Editing a nanobody against a bacterial MIP18 family-like protein

The target is a bacterial protein containing a MIP18 family-like domain, and the binder is a 120-residue nanobody.

Target sequence: MSLPDDTAVLNALSEVIDPEMGVNIVDLGLIYGIERTERGLTVRMTMTSPACPMGAIIEEDVLAELHHLVPGAELAVELVWEPAWTPERMSDKARYILGWEGTA

Starting nanobody: EVQLVESGGGLVQAGGSLRLSCAASGFAVRDYPMTWYRQAPGKEREWVAAINLLGGTGYADSVKGRFTISRDNSKNTVYLQMNSLKPEDTAVYYCNVVYQPEGERPRFYWGQGTQVTVSS

A model of the two together, with the target as the first chain:
């Protein structure tokens, strides 16, 4: 089985929108890593807050996009909390969309 | 039904200017951040500019100082003023909104795009 590279995975994941922020999860900086096995992919990701009520919905959408990208692979999402997400992880685009002025 | 319609593209000489329009229906442009993207043949779609709810704007480095995004709430339209155009600006330009229909998850909504061709 030929697994897509990180760029292809991130492009697919950029279709997943955090419903509370209205910005896709890649631009929010929620993707911490992509791990490959012989049989599939695991996406390591976080949320903007541990109290985010939309976590299960976002995970569901991530798995759906991965399934579309690599049908038949073993696919998983691993929620991680270290390092804690901060607004500094957002892309410039996300910062402008959200009106975030940053720490500087 | 949410729709975005881009217009104003065309063929222009390097150094020239164009103004693109994005007419929105099904939502008020004042209520949502609005963005412009572009896509050249064989390349990935790339972000160009954004305007947020407070009227703040942001630009990709490749267009800063040459492009200006603006919004006219009375016409429900977003504009992209493109000055000092270069052949590398040649692309189909798309406007975009993230909108959440009642009872659904938020989605990207795209227009059909308008072609900009900058000749040397």
């Amino acid at each position: 089985m030929s697994l897509p590279d990180d760029t292809a995975v991130l492009n697919a994941l950029s279709e997943v929108i955090d419903p509370e922020m209205g910005v896709n999860i890649v631009d929010l900086g929620l993707i911490y890593g992509i791990e490959r096995t012989e049989r599939g992919l695991t996406v390591r990701m976080t949320m903007t807050s541990p109290a985010c009520p939309m976590g299960a919905i976002i995970e569901e959408d991530v798995l759906a996009e991965l399934h579309h990208l690599v049908p038949g692979a073993e696919l998983a999402v691993e929620l991680v909390w270290e390092p804690a997400w901060t607004p500094e992880r957002m892309s410039d685009k996300a910062r402008y969309i959200l009106g975030w002025e940053g720490t500087a | 039904e949410v729709q975005l319609v881009e217009s104003g593209g065309g063929l222009v000489q390097a150094g020239g200017s164009l103004r693109l329009s994005c007419a929105a229906s099904g939502f008020a442009v004042r209520d949502y951040p609005m963005t412009w993207y572009r896509q050249a043949p064989g390349k990935e779609r790339e972000w160009v500019a954004a305007i947020n709810l407070l009227g703040g704007t942001g630009y990709a480095d490749s267009v800063k100082g040459r492009f200006t995004i603006s919004r006219d709430n009375s016409k429900n339209t977003v504009y992209l003023q493109m000055n000092s155009l270069k052949p590398e600006d040649t692309a189909v330009y798309y406007c975009n909104v993230v909108y959440q229909p009642e009872g659904e998850r938020p989605r990207f909504y795209w227009g059909q795009g308008t072609q900009v061709t900058v000749s040397s």

The target site combines helical residues, including Glu15, Ile57, Glu60, Asp61, Lys93, Tyr96 and Ile97, with loop residues such as Ile17, Pro19 and Gly22. Numbering runs sequentially along each chain and follows no antibody scheme. All structures and binding effects here are model predictions, and experiments could show otherwise.

At the start, the binder's CDR1, CDR2 and framework meet the target's Lys93, Tyr96 and Ile97, while CDR3 reaches the loop around Ile17 and the helix carrying Glu60 and Asp61. Each mutant is made from, and compared with, the best design so far, called the parent.

Predicted binding after R105F is far worse than that of the parent. The binder's Arg105, in CDR3, lies against target Ile57 and forms salt bridges with Glu60 and Asp61. The mutant cannot be placed reliably on the target, probably because a neutral ring offers these acids no countercharge.

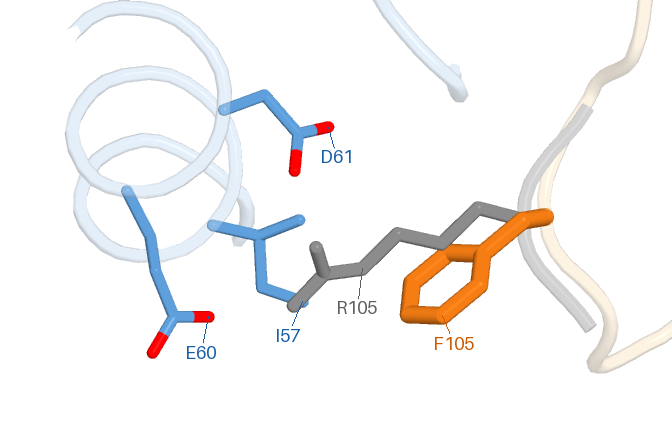
R105F laid onto the parent's pose, with the old side chain gray, the new one orange and target Ile57, Glu60 and Asp61 blue. Dashes in these pictures mark polar contacts in a single prediction; the text follows the consensus of the predictions, so the two can differ.

Next is V98I with P106T, and the computed verdict is a severely impaired binder. In the parent, these CDR3 residues share target Ile17, with Val98 also meeting target Gly22 and Pro106 meeting target Pro19. No dependable complex emerges. Added bulk at 98 or loss of proline's rigidity could spoil the fit, but the edits are not separated.

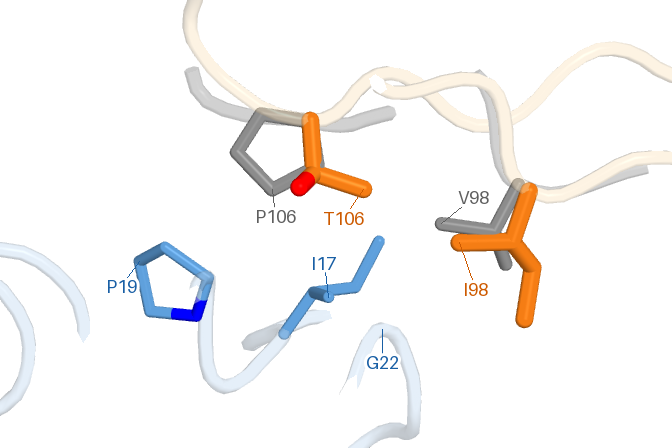
V98I and P106T laid onto the parent's pose beside target Ile17, Pro19 and Gly22.

For the F108T mutant, predicted affinity stays about level. Phe108 in CDR3 rests against target Glu15, Ile17 and Asn24, whereas threonine only grazes Ile17. Elsewhere, binder Asn52 gains contact with target Ile97. The ring seems dispensable despite its contacts, though the new contact may offset some loss. The parent is kept.

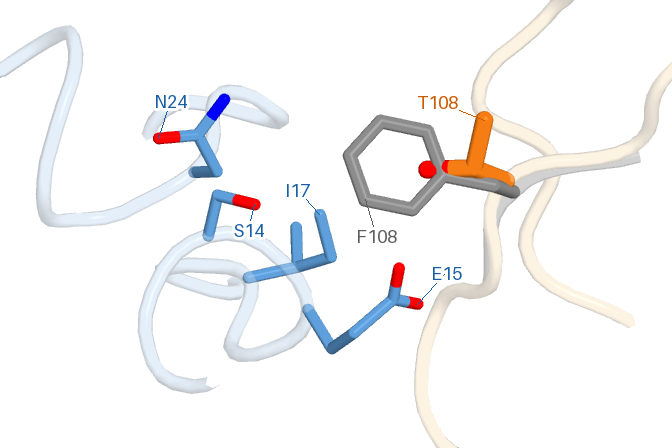
F108T with target Ser14, Glu15, Ile17 and Asn24.

With P33D and F108M together, modelled binding goes down sharply. Pro33 in CDR1 normally sits against target Ile97, and the mutant has no convincing placement. Since position 108 tolerates threonine, a charge beside the nonpolar Ile97 is the likelier cause, although neither edit is tested alone.

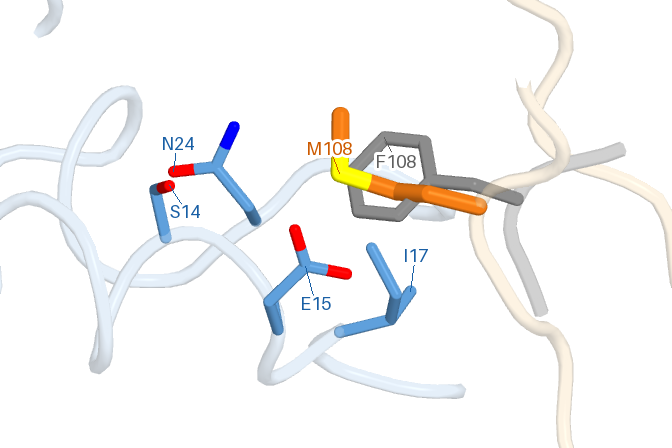
F108M with target Ser14, Glu15, Ile17 and Asn24.

In silico, R105K with F108V should lower affinity greatly. The binding geometry becomes uncertain. Lysine keeps the positive charge, but may not span target Glu60 and Asp61 as arginine's broad guanidinium group does. Valine, replacing the ring beside target Ile17, may also contribute.

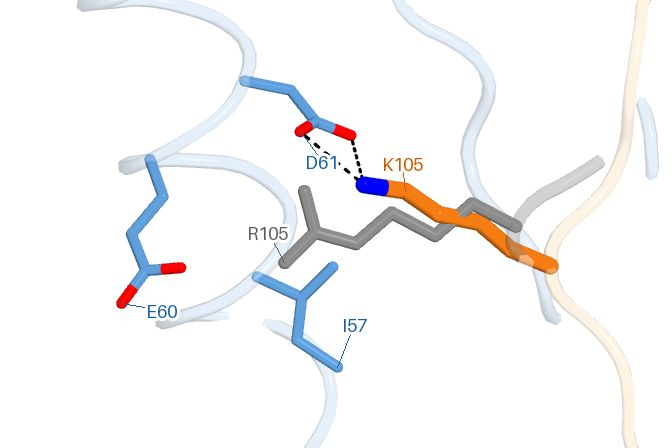
R105K with target Ile57, Glu60 and Asp61.

Predicted binding after P101Y with F108D is better than that of the parent. Position 101 in CDR3 makes no lasting target contact as proline or tyrosine. Asp108 gives up the ring's packing and lies near target Glu15, a like charge that would ordinarily repel it. The contacts do not explain the gain, and neither edit can be credited alone. Both are carried forward in the new parent.

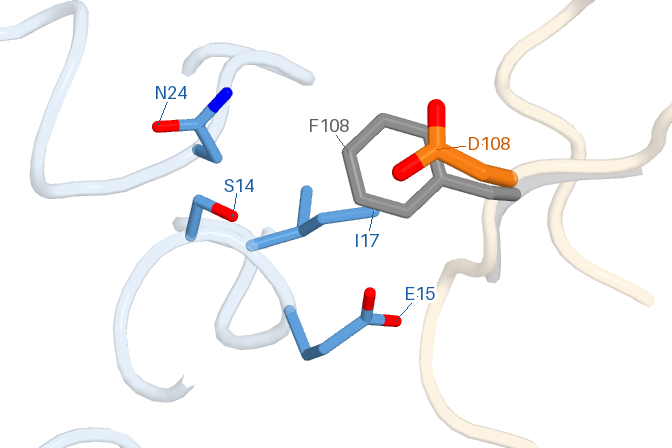
F108D with target Ser14, Glu15, Ile17 and Asn24.

For A28T, the computed verdict is an equivalent binder. This CDR1 position has no persistent contact before or after the edit, so the added hydroxyl and methyl groups presumably find nothing on the target to engage. The edit is not kept.

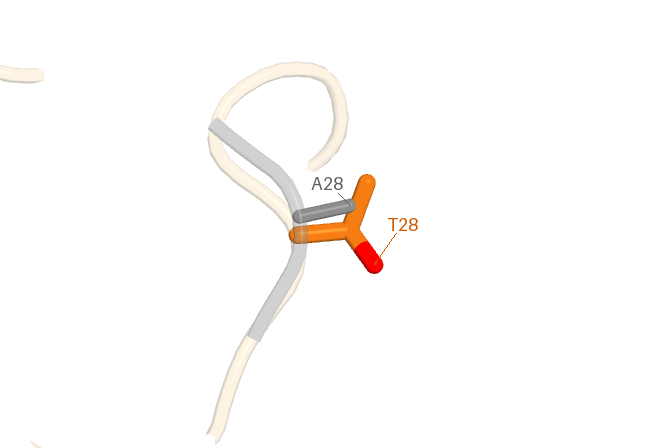
A28T, with no target residue near enough to draw.

For the P33F mutant, expected affinity falls steeply. The compact proline against target Ile97 gives way to a large aromatic side chain, and no reliable complex is found. Together with the earlier mutant containing aspartate here, this suggests that proline's size or backbone shape matters, and that being nonpolar is not enough.

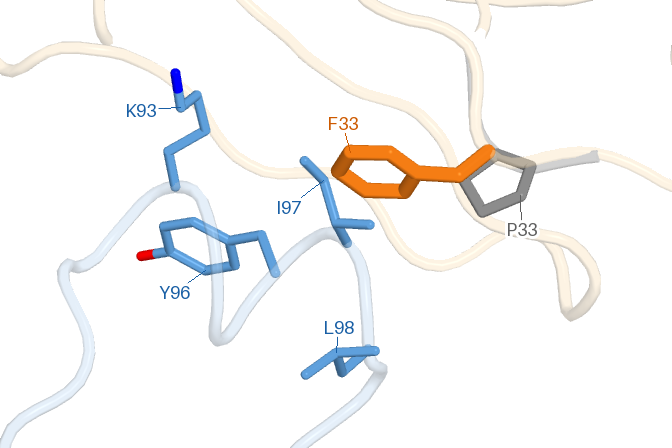
P33F laid onto the parent's pose beside target Lys93, Tyr96, Ile97 and Leu98.

If A50F and R105W are made together, predicted binding goes far down. Ala50 in CDR2 only brushes target Ile97 in the parent, but there may be no room for a ring. Tryptophan at 105 cannot form the salt bridges to target Glu60 and Asp61. The mutant's placement is unresolved, and either edit could be responsible.

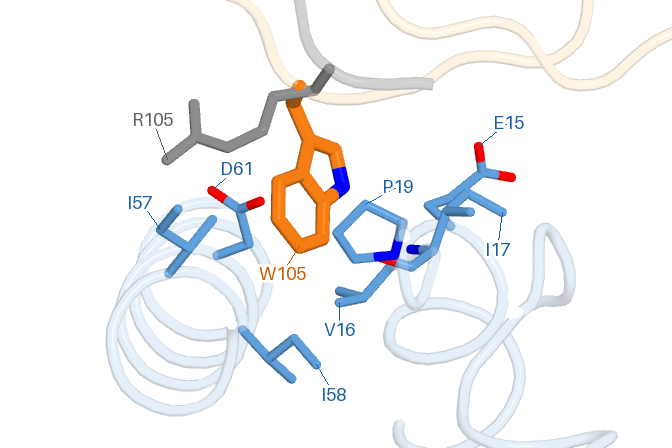
R105W with target residues including Ile17, Pro19, Ile57 and Asp61.

In silico, Y59L should leave affinity about the same. Tyrosine and leucine at this CDR2 position both make only glancing contact with target Tyr96, so the binder's ring and hydroxyl appear to add little. The parent keeps Tyr59.

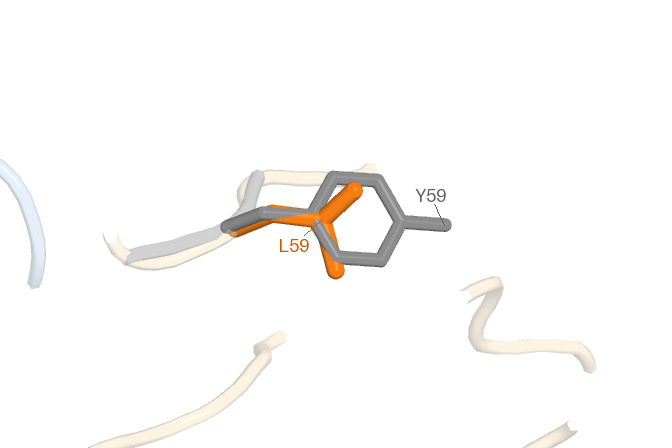
Y59L, with no target residue close enough to show.

Modelled binding after G58F is much worse than that of the parent. Gly58 in CDR2 lies just within reach of target Tyr96, and the mutant finds no well-defined position on the target. A large side chain may crowd that helix, or CDR2 may need a backbone shape that glycine adopts most easily.

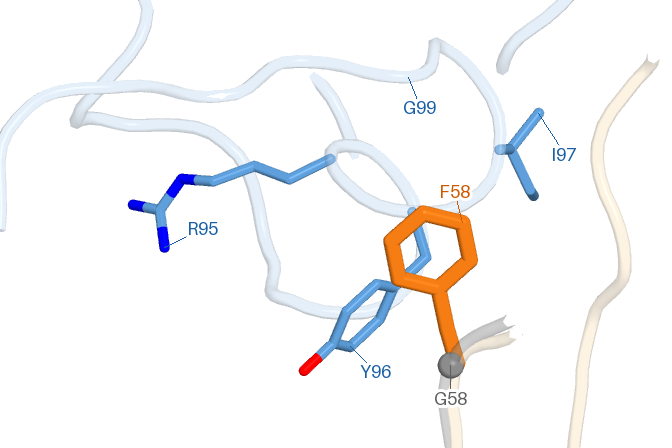
G58F laid onto the parent's pose beside target Arg95, Tyr96, Ile97 and Gly99.

The next mutant pairs V98S with P106V, and the predicted verdict is a badly impaired binder. No trustworthy arrangement is obtained. Serine removes nonpolar surface facing target Ile17 and Gly22, while valine replaces the proline ring beside target Ile17 and Pro19. Both double edits at these positions suggest a closely fitted patch, without showing which position matters more.

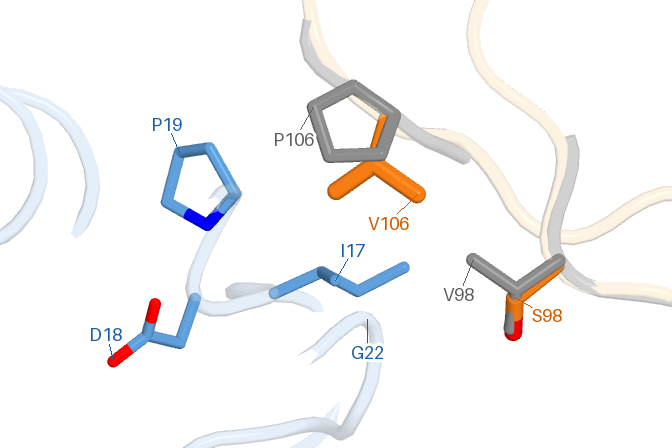
V98S and P106V laid onto the parent's pose beside target Ile17, Asp18, Pro19 and Gly22.

For the L54E mutant, computed affinity rises. Neither leucine nor glutamate at this CDR2 position holds a contact with the target, so the contacts leave the gain unexplained. A charged side chain may simply suit the loop better if it faces solvent. L54E joins P101Y and F108D in the new parent.

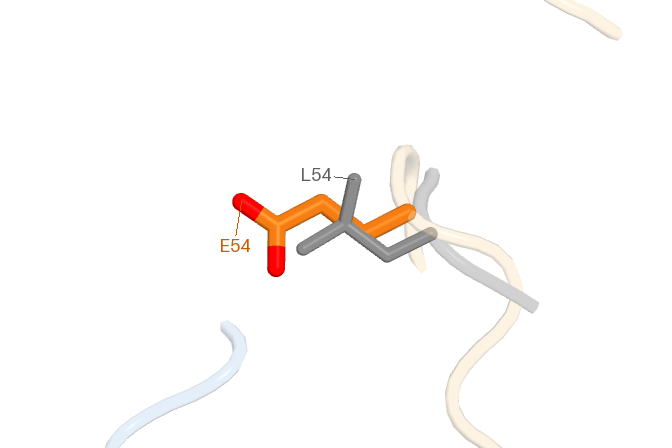
L54E, with no target residue within drawing range.

With N52D and D108H, predicted binding drops a long way. In the parent, Asn52 of CDR2 hydrogen-bonds to the backbone of target Tyr96 and leans against Ile97. Aspartate lacks the amide's hydrogen-bond donor and adds a charge there, which could explain why the mutant has no settled placement. Histidine at 108 removes the like charge near target Glu15, but its own effect is not isolated.

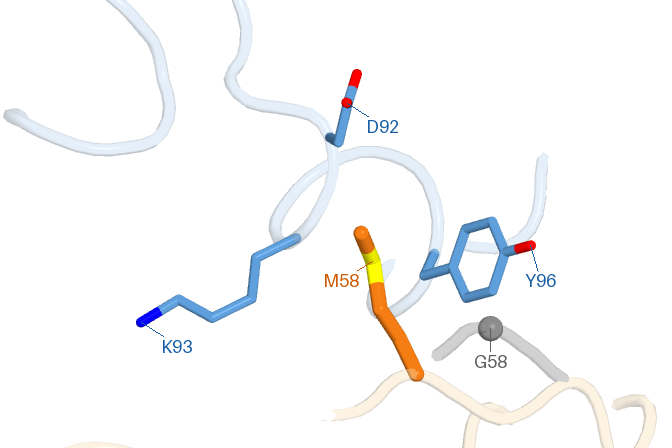
G58M, a separate edit, with target Asp92, Lys93 and Tyr96.

In silico, G58M, made on the same parent and ahead of the N52D and D108H pair in the run, should lower affinity greatly. Glycine's light contact with target Tyr96 gives way to a complex too uncertain to read. Flexible methionine fares like rigid phenylalanine, again suggesting little room or a need for glycine's backbone freedom.

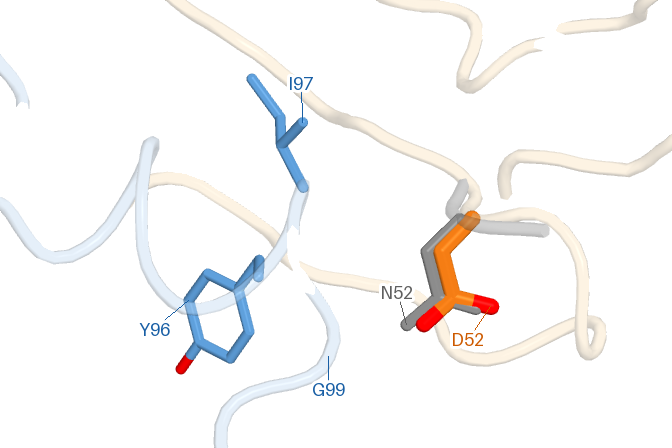
N52D laid onto the parent's pose beside target Tyr96, Ile97 and Gly99.

Predicted binding after R105Y is worse than that of the parent. Tyrosine still lies against target Ile57, but the packing against Asp61 and the salt bridges to Glu60 and Asp61 are gone. Nonpolar contact alone apparently cannot replace arginine's combination of charge and shape.

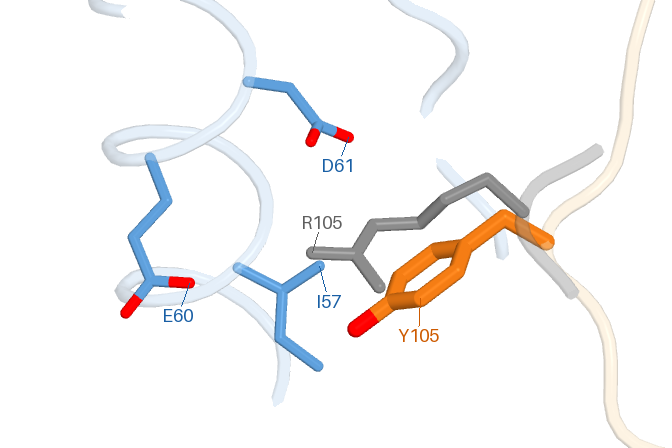
R105Y with target Ile57, Glu60 and Asp61.

The best design overall carries L54E, P101Y and F108D. It is predicted to bind far better than the starting nanobody, with moderate confidence in the modelled interface.

Final sequence: EVQLVESGGGLVQAGGSLRLSCAASGFAVRDYPMTWYRQAPGKEREWVAAINLEGGTGYADSVKGRFTISRDNSKNTVYLQMNSLKPEDTAVYYCNVVYQYEGERPRDYWGQGTQVTVSS

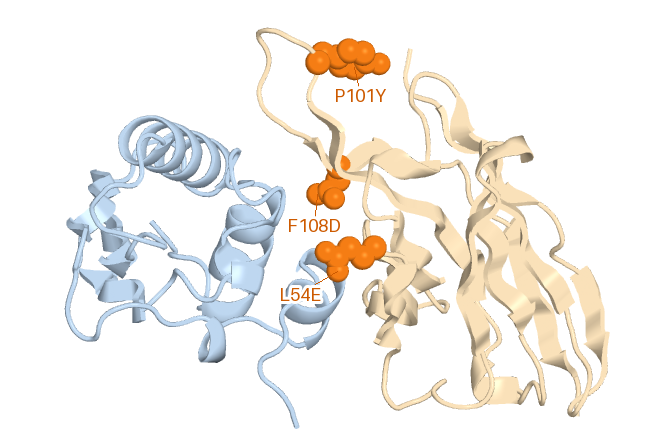
The whole final complex, with the target pale blue, the binder pale orange and the side chains changed by L54E, P101Y and F108D as orange spheres.

Against this target, the predictions favor a binder that holds three patches. At target Ile57, Glu60 and Asp61, they favor arginine at binder position 105, supplying both packing and salt bridges. At target Ile17, Pro19 and Gly22, they favor the binder's compact, nonpolar Val98 and Pro106. Along the helix bearing target Lys93, Tyr96 and Ile97, the binder's small Pro33 and Thr35 meet Ile97, its Asn52 amide bonds to the Tyr96 backbone, and its framework Tyr37 and Trp47 add a hydrogen bond to Lys93 and aromatic packing. The roles of Thr35, Tyr37 and Trp47 rest on modelled contacts alone.

The predictions disfavor aromatic replacements for binder Arg105 and bulky side chains at 33 or 58. Paired edits also warn, less specifically, against aspartate at 33 or 52, phenylalanine at 50, lysine at 105 and changing 98 and 106 together. The favored edits lie at or beyond the rim of the interface: glutamate at 54, and tyrosine at 101 together with aspartate at 108.